# A minibinder against a DUF1877 family protein

The surface we are looking at belongs to a DUF1877 family protein from Micromonosporaceae. The binder covered a helical face of it, along with the start of the chain and neighbouring loops rich in acidic residues.

Here is the target: MSAIASLHIVKAADLPEIVGAAGEGLAYEAIDRVGRANGDDYAWSGHVMLNVLTSLDELDIMLASPSLQEASDAINADYDGVTLIDSSAKAFLDRLEPAAYRPADLVDLAELGLDDEETGYAMEDTLTLLRDTIAGLADDEVLLLHIG

And here is the starting binder, 68 residues long: LVEAYKRLKELRRKIKKYKKEGNDELYEEYMKKYEELMKFLKEDYEKDREYHKEKRAKNGGSKIGRRQ

This is the structural model for those sequences.
Amino acid sequence: MSAIASLHIVKAADLPEIVGAAGEGLAYEAIDRVGRANGDDYAWSGHVMLNVLTSLDELDIMLASPSLQEASDAINADYDGVTLIDSSAKAFLDRLEPAAYRPADLVDLAELGLDDEETGYAMEDTLTLLRDTIAGLADDEVLLLHIG
Amino acid sequence: LVEAYKRLKELRRKIKKYKKEGNDELYEEYMKKYEELMKFLKEDYEKDREYHKEKRAKNGGSKIGRRQ
């Protein structure tokens, strides 16, 4: 029913286990088994997260790891809606500061029906979560973001 | 949903391209496609808006924390 964004931290070394499980239709179970749920629940709709991710992508802030594309494709074949973000995204941390953006600088959430106040809070919450989670990634960790 | 936002991004790219090229026919065609997709996304978002709003209200007084 609801579009929910969920975040897990997984070891890069465990990605092959998740990929193998995806081949058997069990990616969700593998993520739950080997991953660590990020402690902060994302309280906005997955639409908001996707809107923000799309806007960042259009600004050439591409958080999805290019080196993990094959794993991402394999996992998404079973468990659709996964984005894999590794420590290479730390190069973008300076550009994930909420104060650097006005609501109009990111894709217009008003078209989804958010008013100006909601848009500001949604942007701040979303960028803060992404920034803090990415900043905390160890070199051997991957943020697995699922929106479903 | 993720695929719908990927399509939205591609539609924006085409709209920008055809506007820059001055191709009014294709610009209008892709604007219509964009508006149709955006209407669908807005309607889908409205289905879960109250759920997430209530979730924030239960937890979010401290999490949302207003900067003043």
């Amino acid at each position: 029913m609801s579009a929910i964004a969920s975040l897990h931290i997984v070891k890069a070394a465990d990605l092959p286990e998740i990929v193998g499980a995806a081949g058997e239709g069990l990616a969700y179970e593998a993520i739950d088994r080997v991953g660590r749920a990020n402690g902060d629940d994302y309280a906005w709709s997955g639409h908001v997260m996707l809107n923000v991710l799309t806007s960042l992508d259009e600004l050439d802030i591409m958080l999805a790891s290019p080196s993990l594309q094959e794993a991402s494709d394999a996992i998404n074949a079973d468990y659709d809606g996964v984005t894999l973000i590794d420590s290479s995204a730390k190069a973008f941390l300076d550009r994930l500061e909420p104060a650097a953006y006005r609501p109009a600088d990111l894709v217009d959430l008003a078209e989804l029906g958010l008013d100006d106040e909601e848009t500001g809070y949604a942007m701040e919450d979303t960028l803060t979560l992404l920034r803090d989670t990415i900043a905390g990634l160890a070199d051997d960790e991957v943020l697995l973001l699922h929106i479903g | 949903l993720v695929e719908a936002y990927k399509r939205l991004k591609e539609l924006r790219r085409k709209i920008k391209k055809y506007k820059k090229e001055g191709n009014d026919e294709l610009y209008e065609e892709y604007m219509k496609k964009y508006e149709e997709l955006m209407k669908f996304l807005k309607e889908d978002y409205e289905k879960d808006r109250e759920y997430h709003k209530e979730k924030r209200a239960k937890n979010g007084g401290s999490k949302i924390g207003r900067r003043q």

Every structure and every change in binding that follows was computed, and none was measured. Each mutant was compared with the parent sequence, meaning the best design up to that point.

## The binder's two helices

The first mutant swapped Y to A at position 5, Y to D at 51 and R to T at 56. Here is the call: predicted binding was far down. In the parent, Y5 hydrogen-bonded to target H47 and lay against L50 and N51, while Y51 touched target S2 and R56 covered A43 and W44. The mutant had no dependable docked structure, so we cannot apportion the loss.

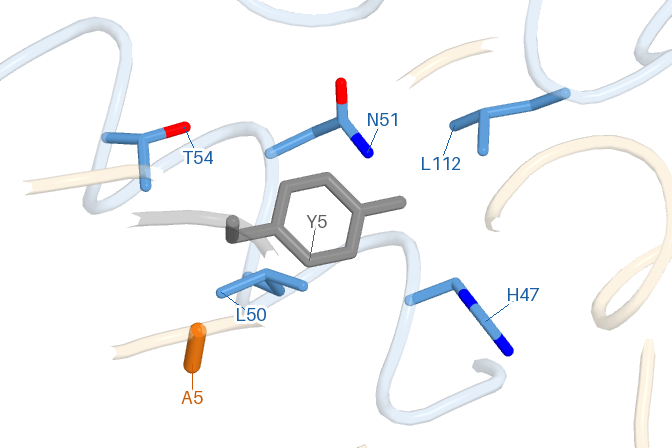
Y to A at position 5 near target H47, L50 and N51, with the old side chain gray, the new one orange and the target's residues blue. In every panel, a dashed line is a polar contact in that particular model; a bond that most other predictions lack is treated as absent in the text.

Once Y to E at position 5, R to K at 12 and H to F at 52 were introduced, the modelled interaction weakened greatly. Again the binder could not be placed reliably. Trading the ring at 5 for a charge beside target L50 is one plausible cause.

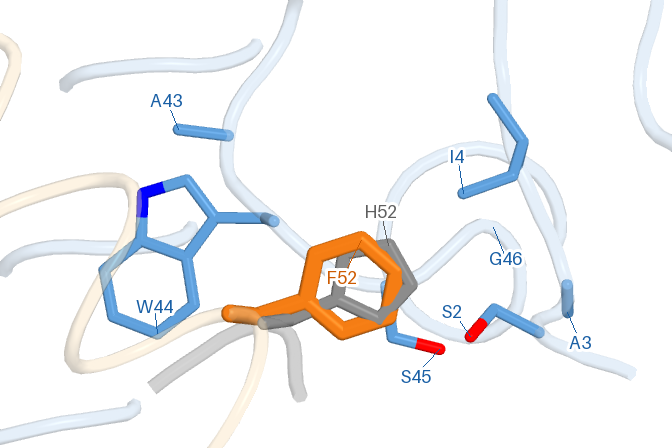
H to F at position 52, with target A3, I4, W44 and S45.

Upon swapping L to Y at position 1, H to K at 52 and R to M at 56, the complex was predicted to form far less readily. L1 had rested on target H47 and L50, and both H52 and R56 on target W44. With the new arrangement uncertain, no single swap can be blamed.

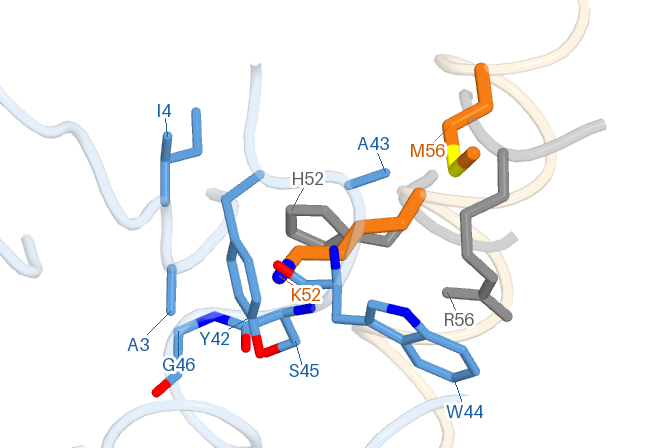
H to K at position 52 and R to M at 56, laid onto the earlier design's pose near target A43, W44 and S45.

With E to D at position 50 and H to F at 52 applied, predicted binding was enhanced. Position 50 had no lasting contact either way. F52 gave up histidine's hydrogen bond to the target's A3 backbone, kept W44 and S45, and reached I4. A nonpolar ring probably suits that patch, although the swaps were not separated. Both went into the parent sequence.

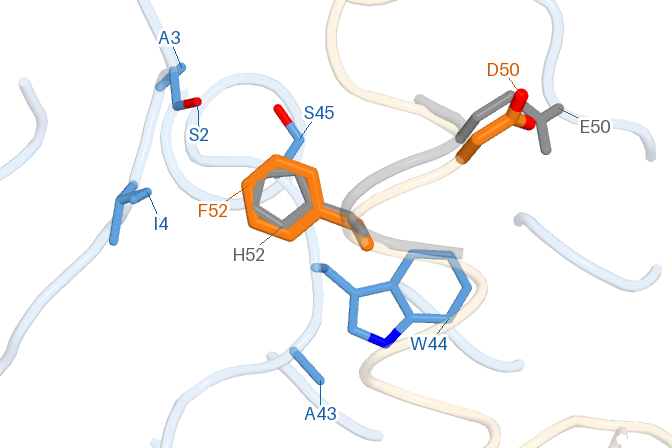
H to F at position 52 and E to D at 50, with target I4, W44 and S45.

## The acidic rim

Next came K to M at position 9, R to K at 12 and K to E at 53. The call here was that computed binding went up. M9 lost lysine's salt bridge to target D57 but still lay on T54 and E58. K12 paired with target D108 alone, and binder R13 took over E58. E53 sat near target E118, an unfavourable pairing, so the contacts explain the gain poorly. All three swaps were carried forward.

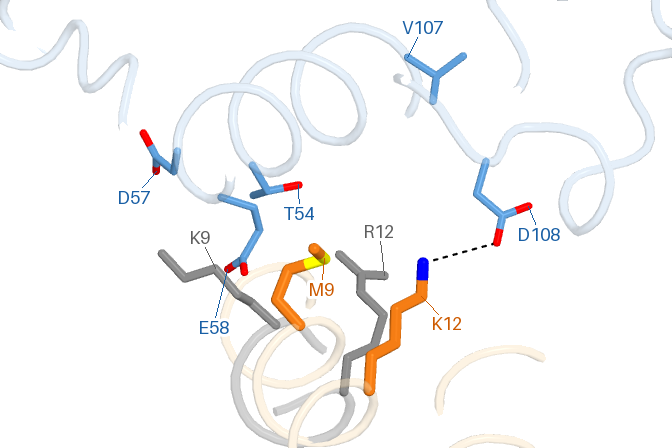
K to M at position 9 and R to K at 12, with target T54, D57, E58 and D108.

Once M to R at position 38 and I to E at 64 were introduced, the predicted interaction weakened. R38 gained a salt bridge to target E111 and a hydrogen bond to the L109 backbone, but left L112, and binder Y34 lost E111. E64 abandoned isoleucine's contact with target Y121. The new polar bonds apparently did not repay those losses.

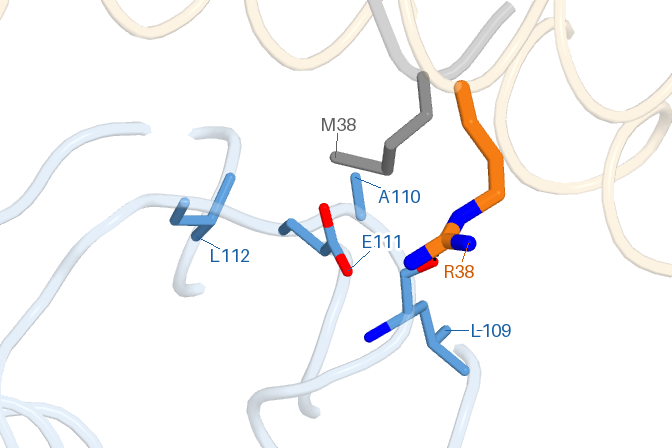
M to R at position 38, with target L109, E111 and L112.

Upon combining M to R at position 38 with K to L at 55, the modelled complex formed far less readily. R38 again left target L112. L55 still touched target A43, but leucine cannot donate lysine's hydrogen bonds to the backbone of D40 and Y42. Either swap, or their combination, could be responsible.

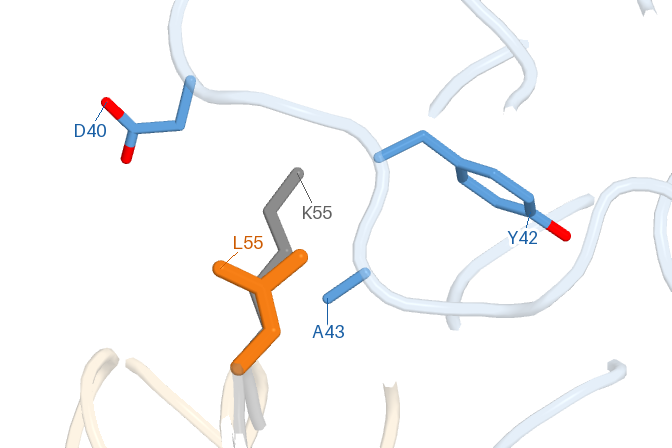
K to L at position 55, with target D40, Y42 and A43.

## Around target W44 and H47

With M to S at position 9, F to I at 52 and N to K at 59 applied, expected binding was greatly reduced. S9 only grazed target T54, and K59 lost asparagine's hydrogen bond to the target's D41 backbone. Where phenylalanine had spanned target I4, A43, W44 and S45, isoleucine reached only S45, suggesting that being nonpolar is not enough there.

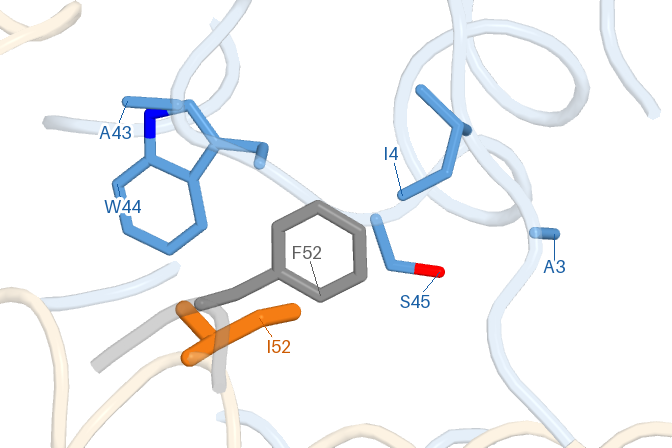
F to I at position 52, with target I4, A43, W44 and S45.

Here is the call for F to H at position 52 with I to E at 64: predicted binding was far down. Histidine recovered its bond to the target's A3 backbone but lost I4 and A43, and E64 again left target Y121. This fits a preference for phenylalanine at 52, though position 64 may share the cost.

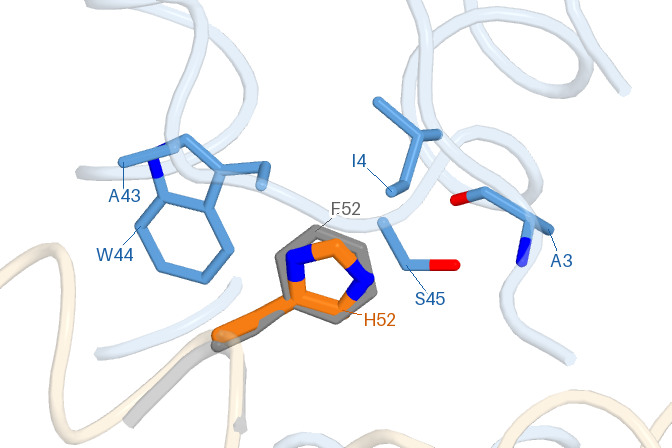
F to H at position 52, with target A3, I4, W44 and S45.

Once Y to D at position 5 and K to P at 12 were introduced, the computed interaction weakened sharply. No trustworthy complex emerged. Aspartate could hardly replace the ring against target H47 and L50, and proline, besides removing the charge that met target D108, may have disrupted the binder's helix.

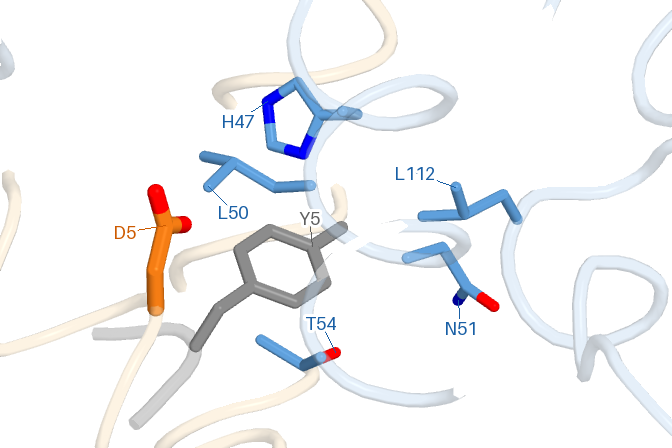
Y to D at position 5, laid onto the earlier design's pose near target H47, L50 and N51.

## The target's N-terminus and loops

Upon swapping D to E at position 48 and G to K at 61, the complex was predicted to form more readily. The longer E48 kept the hydrogen bond to the target's A3 backbone and also bonded to and packed against S2. K61 only brushed target D41 and D125, but in the binder's tail K63 and R67 formed salt bridges with target D115 and E117. Extra reach and better charge matching may both have helped. This became the parent sequence.

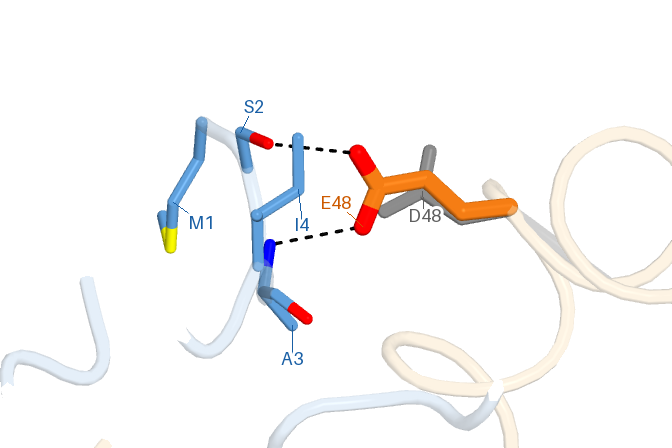
D to E at position 48, with target S2 and A3.

With E to K at position 3, F to Y at 40 and K to L at 55 applied, predicted binding was roughly maintained. K3 gained a salt bridge to target D80, position 40 stayed out of the interface, and L55 again lost the backbone bonds. Gain and loss may have cancelled; in this setting, at least, K55 was replaceable. The parent stayed.

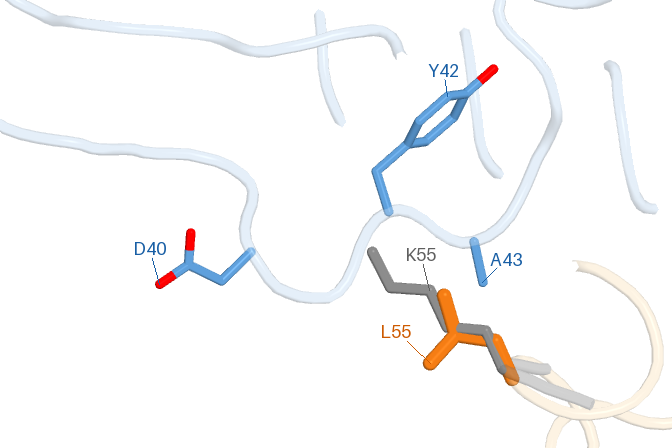
K to L at position 55, with target D40, Y42 and A43.

For K to Y at position 12 with K to N at 42, the call was that modelled binding went down. Y12 lost an already faint contact with target D108. Lysine's long carbon chain at 42 had rested on target L112, whereas asparagine merely skimmed that loop. Binder Y34 and M38 also lost contacts there, so the loop was probably held more loosely.

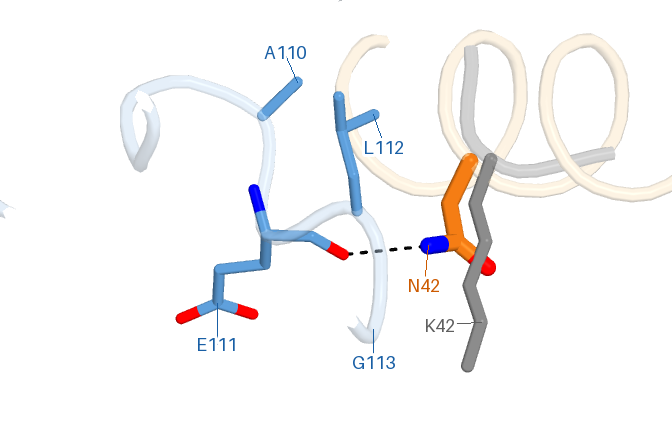
K to N at position 42, with target E111, L112 and G113.

Once Y to S at position 45 and K to L at 63 were introduced, the predicted interaction persisted about unaltered. Serine kept target H47 and L112 but lost S45 and L114. L63 stayed on target E118 and Y121, without the salt bridge to D115. Binder Y5 gained contacts, but the structure does not fully explain this tolerance. Neither swap was kept.

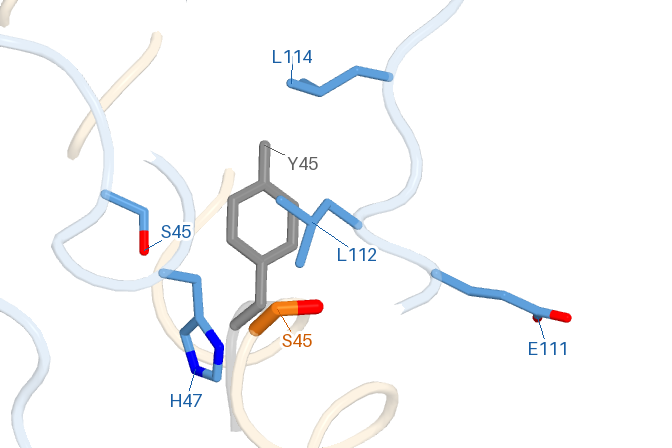
Y to S at position 45, with target S45, H47, L112 and L114.

Upon swapping F to Y at position 52 and N to Y at 59, the computed complex formed less readily. Like histidine, Y52 bonded to the target's A3 backbone and lacked the I4 contact. Y59 lay against target D41 instead of bonding to its backbone. Either change could have mattered.

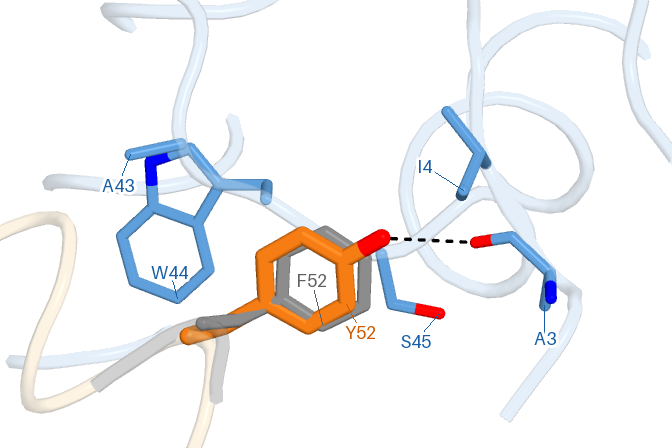
F to Y at position 52, with target A3, I4, A43 and W44.

With M to H at position 9, R to D at 13 and R to W at 56 applied, expected binding was greatly reduced. H9 and W56 kept their predecessors' contacts. D13 lost the salt bridge to target E58 and added negative charge by an acidic rim. That makes it a suspect, though binder K12 picked up E58 and other contacts slipped too.

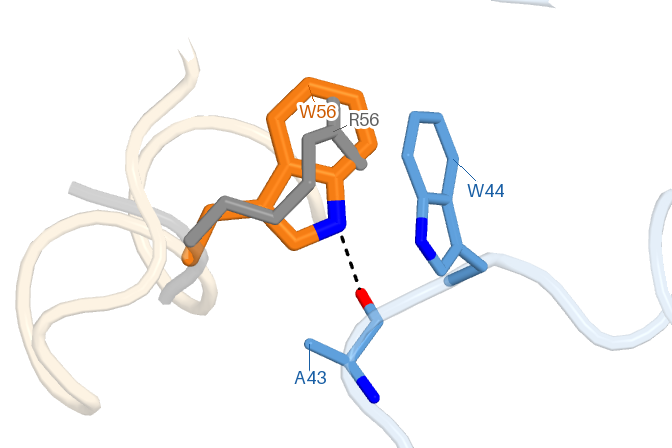
R to W at position 56, with target A43 and W44.

## What this surface wants

The best design overall came from the mutant with D to E at position 48 and G to K at 61, and it retained D50, F52, M9, K12 and E53 from earlier swaps. Its predicted binding was far better than the start's, with a confidently modelled interface.

Here is its sequence: LVEAYKRLMELKRKIKKYKKEGNDELYEEYMKKYEELMKFLKEDYEKERDYFEEKRAKNGKSKIGRRQ

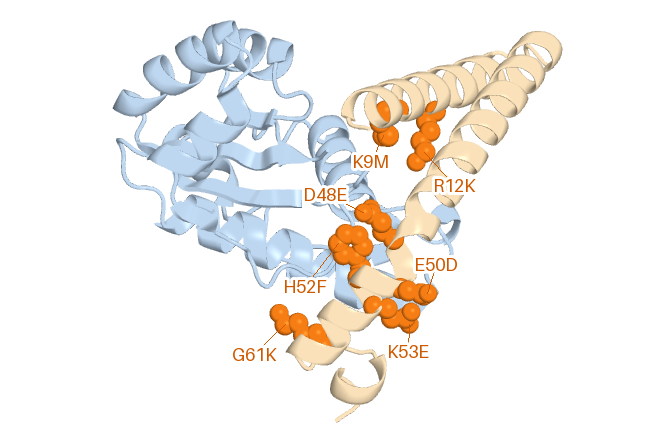
The whole final complex, with the target pale blue, the binder pale orange and the side chains that differ from the start as orange spheres.

The predictions favored two aromatic anchors on the binder: tyrosine at 5 against target H47 and L50, and phenylalanine at 52 across target I4, A43, W44 and S45. Around them they favored methionine at 9 on target T54 and E58, long carbon chains at 38 and 42 on target L112, and glutamate at 48 reaching target S2 and A3. Positive charges at 13 and in the tail matched the target's acidic residues, and asparagine at 59 met its backbone. Positions 45, 55 and 63 could change in some combinations.

The predictions disfavored mutants with a small or acidic residue at 5, a polar ring or non-aromatic side chain at 52, arginine at 38, or an acid at 13 or 64. Because swaps always came in groups, each of these preferences remains an inference.